The target is an HPt (histidine phosphotransfer) domain-containing protein from an unclassified Spirochaetota bacterium, and the sequence may cover just one domain. The site is a mostly helical surface mixing hydrophobic, polar and charged side chains.

Target: MKIEDYINRKALRERLEGDFNLFKELAQLFISDSPKLVSAVENAIGSKNSEKIGKTAHTIKGAIANFSAEKAYNAALDLEKIGKNSEFDKMERAFQSLQLEIENMREALKLLIEENNL

Starting nanobody: QVQLVESGGGLVQAGGSLRLSCAASGSTSIPNTMGWYRQAPGKERELVAAIFPRGVTYYADSVKGRFTISRDNAKNTVYLQMNSLKPEDTAVYYCNFSYIRYGSSRATLYDYWGKGTPVTVSS

Co-folded model of the target and the binder:
Amino acid sequence: MKIEDYINRKALRERLEGDFNLFKELAQLFISDSPKLVSAVENAIGSKNSEKIGKTAHTIKGAIANFSAEKAYNAALDLEKIGKNSEFDKMERAFQSLQLEIENMREALKLLIEENNL
Amino acid sequence: QVQLVESGGGLVQAGGSLRLSCAASGSTSIPNTMGWYRQAPGKERELVAAIFPRGVTYYADSVKGRFTISRDNAKNTVYLQMNSLKPEDTAVYYCNFSYIRYGSSRATLYDYWGKGTPVTVSS
Repeated sequence: MKIEDYINRKALRERLEGDFNLFKELAQLFISDSPKLVSAVENAIGSKNSEKIGKTAHTIKGAIANFSAEKAYNAALDLEKIGKNSEFDKMERAFQSLQLEIENMREALKLLIEENNL
Repeated sequence: QVQLVESGGGLVQAGGSLRLSCAASGSTSIPNTMGWYRQAPGKERELVAAIFPRGVTYYADSVKGRFTISRDNAKNTVYLQMNSLKPEDTAVYYCNFSYIRYGSSRATLYDYWGKGTPVTVSS
């Protein structure tokens, strides 16, 4: 995997002022919590509740924002907009895009942790 | 290579029922999502029903309460039970299986589509 395809390492380093310990703590939390955040989005879609879809998508978007992960961030933003606009016919594809980008982001974060620096 | 084969379509009177089946061959993996789409002549393909990874189901408003999507993971098969059929349900019905696969460099989404099974609902 090329980490730069999923995380802007330069922007991440600038955002965290090169603090690898802070990065590791945030990344480990995201890796552990992201399955639950994705499940919450799926449950909101099943309820066809526009407000809940928007809120759960917004929550995972906020968690992604810490890591300069543009592809994952944009997937969450798109799903948030689709939810707010009640575009239910687009939910399946938007959800799959989010899920894919989260999986790749998680793998990129694990590799960055293993490098033991930013 | 995954191949999808639909069956169960045909001609039925309004108010009748049909059960569509879609079986996947060429993979033993459970798909990430399974769905049914339909396309009427001169119209765009539309999502009818889907099963999400944790088992959450979605139905288009036009079929909610009349159609039921289900799966049999052991057979790699998805079903669409269509009750109280209306002439407006006339279309070619397509199944869709999507997979997230982890390659050497990244996870990738693969879409597979059946060839379609025609459904005609006469008044």

All structures and outcomes here are computed predictions, not measurements. Numbering runs sequentially along each chain rather than by an antibody scheme. Each candidate mutates the template, the best binder so far.

## Candidate 1: position 106

Binder Arg106, in CDR3, grazes the target's Met1, Tyr6 and Asn104. True or false: with threonine in place of Arg106, predicted binding falls below the template's?

Result: False; it is about the same, and the template stays. Threonine grazes the same residues, suggesting that arginine's charge contributes little.

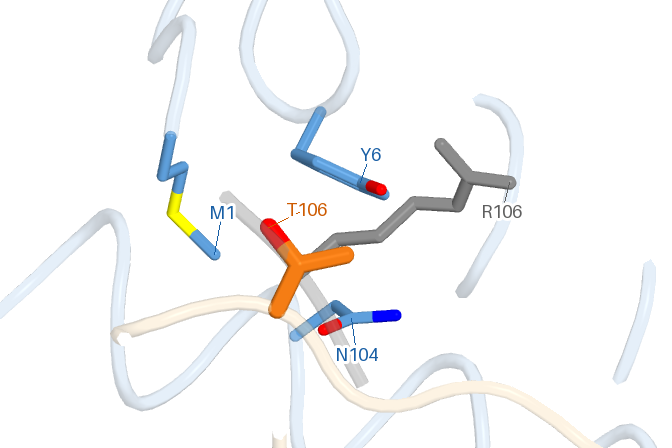
Threonine in place of Arg106 near target Met1, Tyr6 and Asn104, with the old side chain gray, the new orange and the target's residues blue. Each close-up shows one of several predicted models, with close polar atoms joined by dashes; a bond that most other predictions lack is treated as absent in the text.

## Candidate 2: position 108

Thr108, also in CDR3, only brushes target Leu100. Does valine in place of Thr108 give the target a stronger predicted partner?

Result: No, an equivalent one, and it is not kept. The similarly shaped valine makes the same marginal contact.

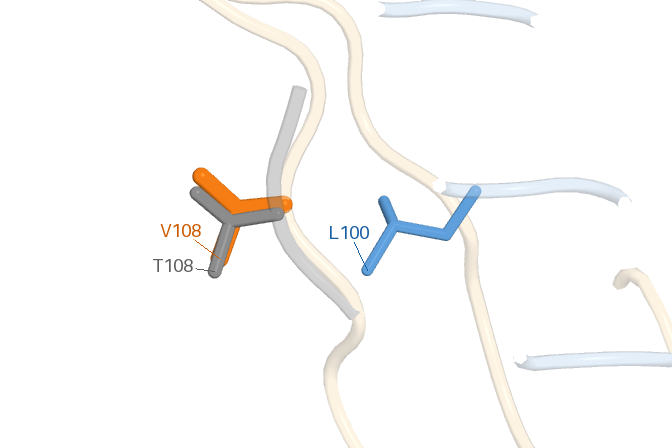
Valine in place of Thr108, near target Leu100.

## Candidate 3: position 100

CDR3's Ile100 packs against target Gln99 and Leu100. Is asparagine in place of Ile100 enhancing, neutral or detrimental to predicted affinity?

Result: Strongly detrimental, and it is dropped. The binder cannot be placed reliably, so its contacts are unknown. A polar amide probably replaces hydrophobic packing poorly.

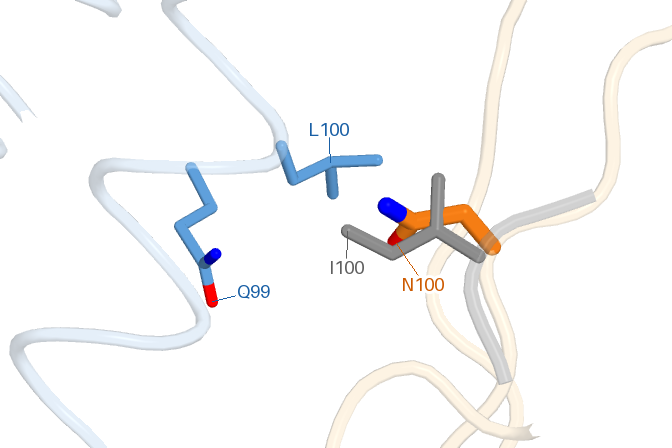
Asparagine in place of Ile100, with target Gln99 and Leu100.

## Candidate 4: positions 58 and 106

CDR2's Tyr58 rests against target Lys48 and Phe88, while Arg106 makes only glancing contacts. Do leucine in place of Tyr58 and glutamine in place of Arg106 leave predicted binding intact?

Result: Yes, and they improve it, making a new template. Leu58 packs against target Ile45 and Lys48, and Gln106 hydrogen-bonds to target Tyr6. Leucine may fit the hydrophobic patch better, but this candidate cannot separate the two mutations.

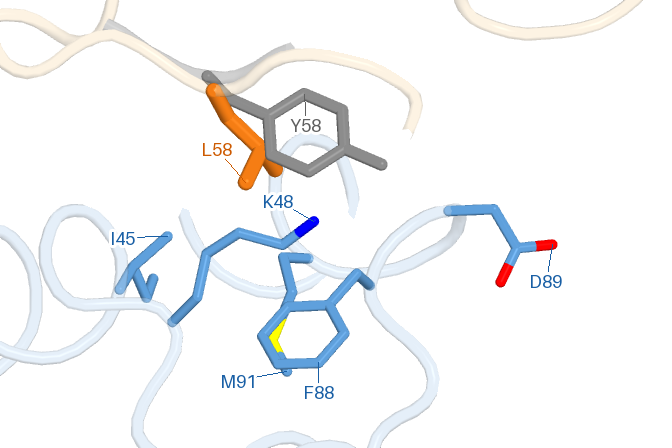
Leucine in place of Tyr58, with target Ile45, Lys48, Phe88, Asp89 and Met91.

## Candidate 5: position 98

CDR3's Ser98 hydrogen-bonds to target Arg93 and Gln96. How does isoleucine in place of Ser98 stack up against the template on predicted binding?

Result: Ahead, and it becomes the template. Ile98 packs against target Glu92, Arg93 and Gln96. Binder Leu58 reaches target Phe88, and binder Leu47 gains a backbone hydrogen bond to target Asp89. Covering the carbon stems of polar side chains apparently outweighs the hydrogen bonds lost here and nearby.

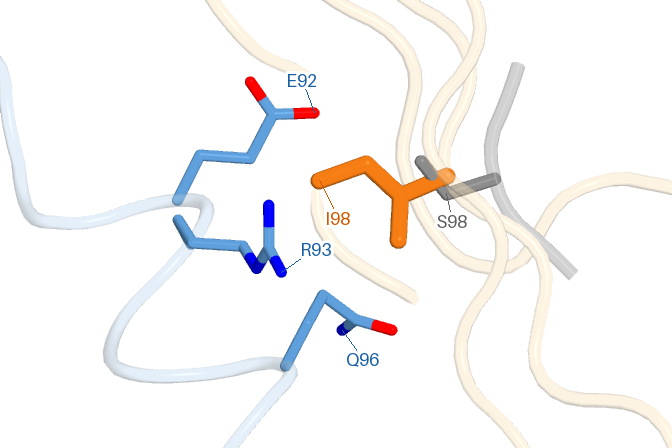
Isoleucine in place of Ser98, with target Glu92, Arg93 and Gln96.

## Candidate 6: position 106

Gln106 packs against and hydrogen-bonds to target Tyr6. Claim: with threonine in place of Gln106, predicted binding about equals the template's. True or false?

Result: True, and glutamine stays. Threonine only grazes target Met1, Tyr6 and Asn104. The hydrogen bond seems dispensable, making Leu58 the likelier source of candidate 4's gain.

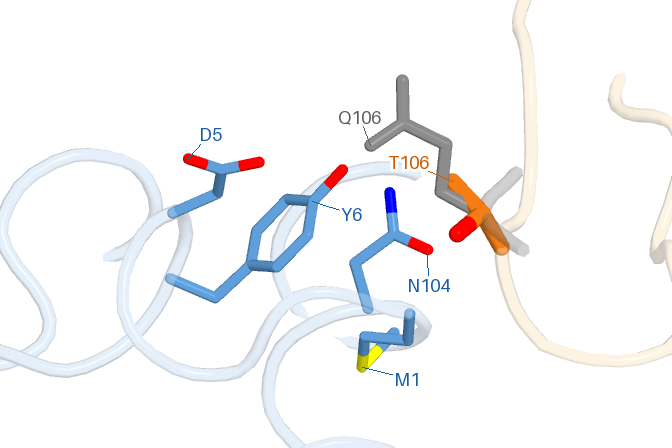
Threonine in place of Gln106, near target Met1, Asp5, Tyr6 and Asn104.

## Candidate 7: position 54

CDR2's Arg54 packs against target Ser39 and Glu42, hydrogen-bonding to Asn43 and, through backbone, to Glu42. True or false: asparagine in place of Arg54 lowers predicted binding?

Result: True, so arginine stays. Asparagine keeps both hydrogen bonds but loses the Ser39 contact. Arginine's reach, or its positive charge near Glu42, may be what matters.

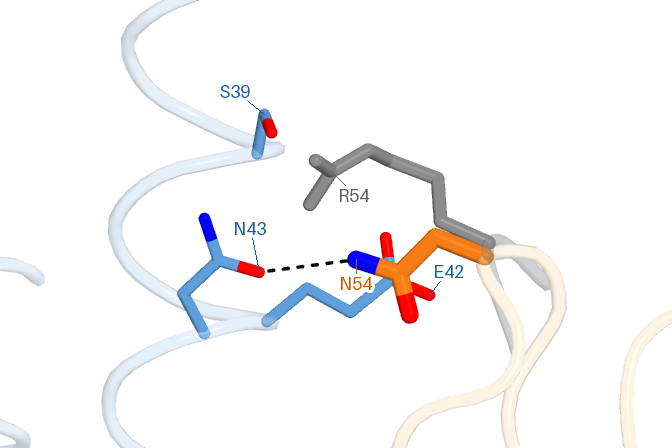
Asparagine in place of Arg54, with target Ser39, Glu42 and Asn43.

## Candidate 8: position 52

CDR2's Phe52 nestles among target Glu42, Ile45, Glu92 and Phe95. Does tryptophan in place of Phe52 make a stronger predicted partner?

Result: No, a much weaker one, and it is discarded. Tryptophan touches the same residues, but despite new polar contacts elsewhere, binder Thr33, Leu47 and Pro53 each lose a contact. The larger ring probably pushes its neighbors out of position.

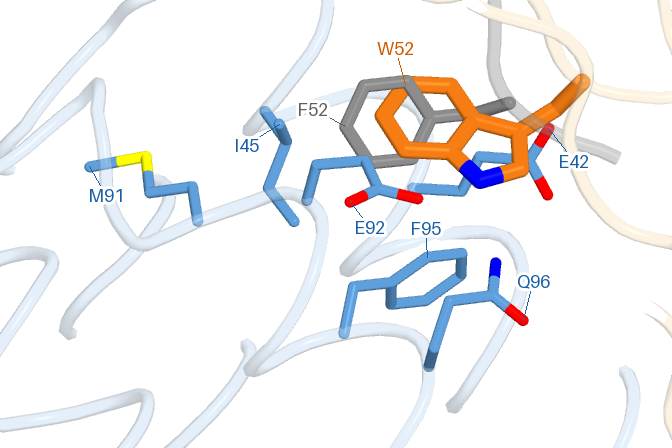
Tryptophan in place of Phe52, with target Glu42, Ile45, Met91, Glu92, Phe95 and Gln96.

## Candidate 9: positions 52 and 111

Phe52 occupies that same pocket, and CDR3's Asp111 forms a salt bridge with target Arg93. Are valine in place of Phe52 and glycine in place of Asp111 together enhancing, neutral or detrimental to predicted affinity?

Result: Strongly detrimental, and neither is kept. No trustworthy pose emerges. An underfilled pocket, the missing charge or both could be responsible.

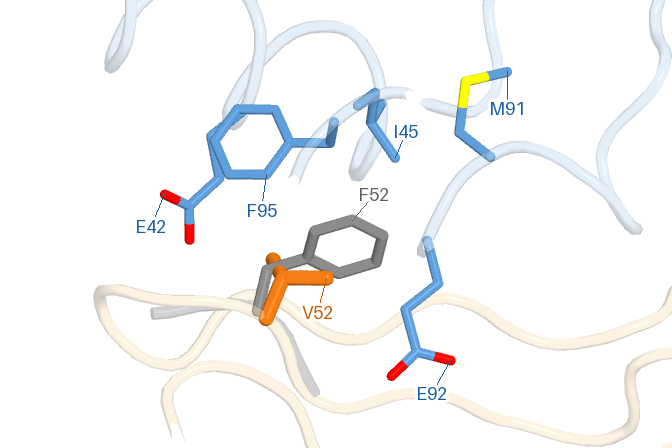
Valine in place of Phe52, laid onto the template's pose, with target Glu42, Ile45, Met91, Glu92 and Phe95.

## Candidate 10: position 100

Ile100 lies against target Gln99 and Leu100. Does valine in place of Ile100 leave predicted binding intact?

Result: No, it badly impairs it, and isoleucine stays. One carbon shorter, valine merely brushes target Gln96 and Leu100. Taken with asparagine, this suggests the position needs both hydrophobicity and reach.

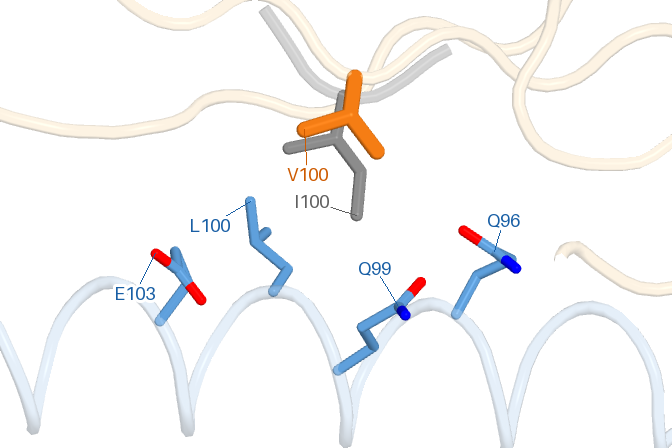
Valine in place of Ile100, with target Gln96, Gln99, Leu100 and Glu103.

## Candidate 11: positions 52 and 53

Phe52 and its neighbor Pro53 both press against target Phe95. How does isoleucine in place of Phe52, with threonine in place of Pro53, compare on predicted binding?

Result: Far behind the template, which stays. Ile52 retains target Glu42 and Phe95 but loses Ile45 and Glu92. Thr53 trades packing for hydrogen bonds to target Glu42 and Gln99. Poorer pocket filling or a looser loop without proline could explain the drop.

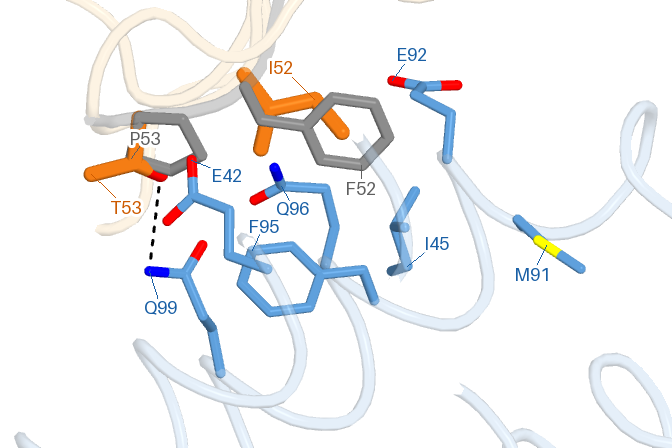
Isoleucine in place of Phe52 and threonine in place of Pro53, with target Glu42, Ile45, Met91, Glu92, Phe95, Gln96 and Gln99.

## Candidate 12: positions 34 and 106

CDR1's Met34 grazes target Glu92, and Gln106 hydrogen-bonds to target Tyr6. Claim: valine in place of Met34, with arginine in place of Gln106, leaves predicted binding about level. True or false?

Result: True, and neither is adopted. Both new side chains make only faint contacts, and the bond to Tyr6 again seems expendable.

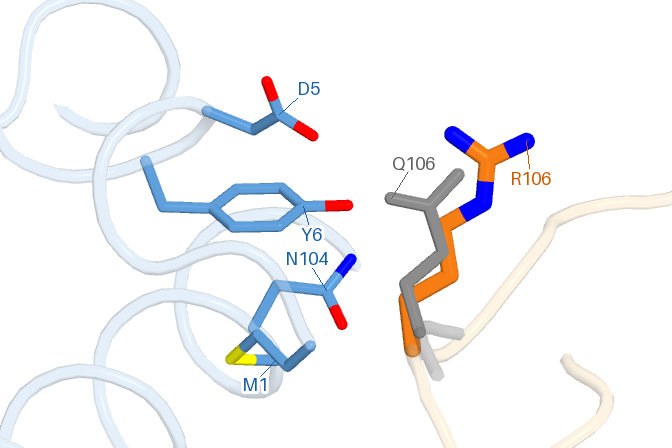
Arginine in place of Gln106, near target Met1, Asp5, Tyr6 and Asn104.

## Candidate 13: position 33

CDR1's Thr33 packs against target Glu92 and Gln96 and hydrogen-bonds to Glu92. True or false: serine in place of Thr33 lowers predicted binding?

Result: False; it improves, giving a new template. Serine keeps the packing and hydrogen-bonds to both residues, although binder Asn32 loses its bond to target Gln99. Shedding the methyl group may let the hydroxyl settle between its two partners.

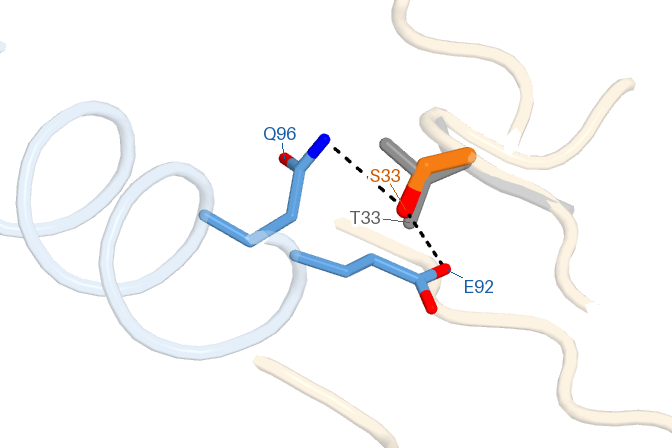
Serine in place of Thr33, with target Glu92 and Gln96.

## Candidate 14: position 105

CDR3's Ser105 skims target Met1. Does threonine in place of Ser105 make a stronger predicted partner?

Result: No, a comparable one, so serine stays. Threonine also just skims Met1, its extra methyl apparently finding little to cover.

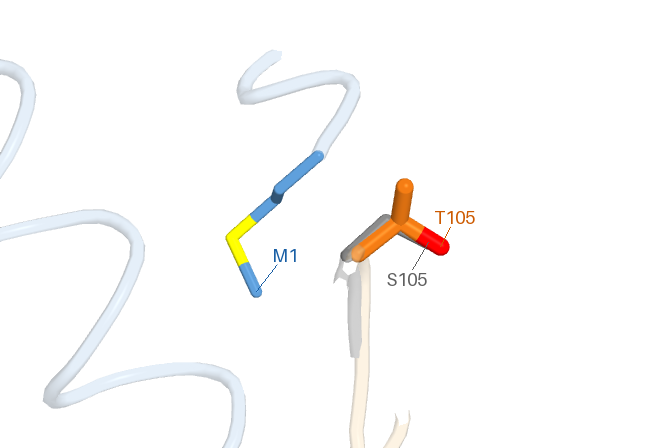
Threonine in place of Ser105, near target Met1.

## Candidate 15: position 57

CDR2's Thr57 has only slight contact with target Gly46. Is alanine in place of Thr57 enhancing, neutral or detrimental to predicted affinity?

Result: Detrimental, and it is dropped. Alanine's equally slight contact does not explain this. Other contacts shift, with binder Phe52 leaving target Ile45 and binder Ser33 losing its bond to target Gln96, so threonine may support the loop's shape.

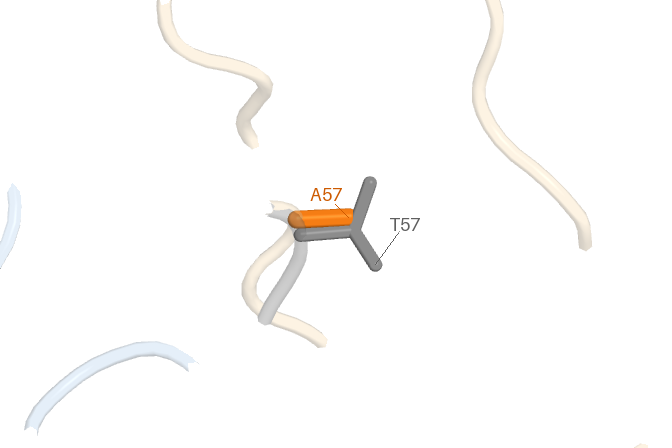
Alanine in place of Thr57, with no target residue close enough to draw.

## Candidate 16: position 102

CDR3's Tyr102 packs against target Glu103. Does arginine in place of Tyr102 leave predicted binding intact?

Result: Yes, essentially untouched, and the template stays. Arginine keeps the packing and adds salt bridges to target Glu103 and Glu107, while binder Leu109 loses contact with target Leu100. Salt bridges at the rim may offer little over contact with water.

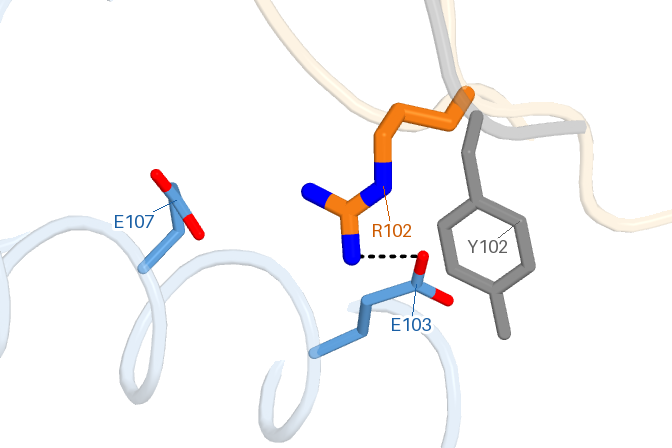
Arginine in place of Tyr102, with target Glu103 and Glu107.

## The resulting design

The best design is candidate 13, carrying Ser33, Leu58, Ile98 and Gln106. Its interface is confidently modelled, and its predicted binding is far better than the starting nanobody's.

Final sequence: QVQLVESGGGLVQAGGSLRLSCAASGSTSIPNSMGWYRQAPGKERELVAAIFPRGVTLYADSVKGRFTISRDNAKNTVYLQMNSLKPEDTAVYYCNFIYIRYGSSQATLYDYWGKGTPVTVSS

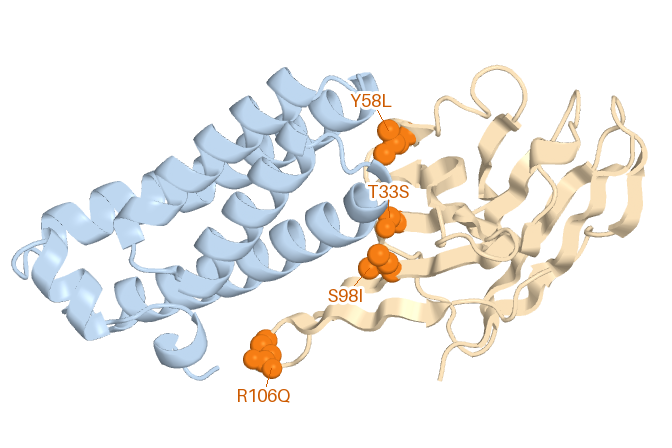
The whole final complex, with the target pale blue, the binder pale orange and the side chains that differ from the start as orange spheres.

## What the target wants

The predictions favor closely fitted hydrophobic side chains: binder Phe52 against target Ile45, Met91 and Phe95, binder Ile100 against target Gln99 and Leu100, and binder Ile98 across target Glu92, Arg93 and Gln96. Leucine probably suits position 58, beside target Ile45 and Phe88.

Around these, they favor a small hydroxyl at 33 for target Glu92 and Gln96, a long arginine at 54 and threonine at 57. Pro53 and Asp111 are prudent to keep, though neither is tested alone. Positions 102, 105, 106 and 108 tolerate the mutations tried, as does 34 in a paired mutation.

The predictions disfavor a shorter or polar residue at 100 and a larger ring at 52, and both candidates with a smaller residue at 52 also fare poorly. Extra hydrogen bonds or salt bridges at the rim bring no clear predicted gain.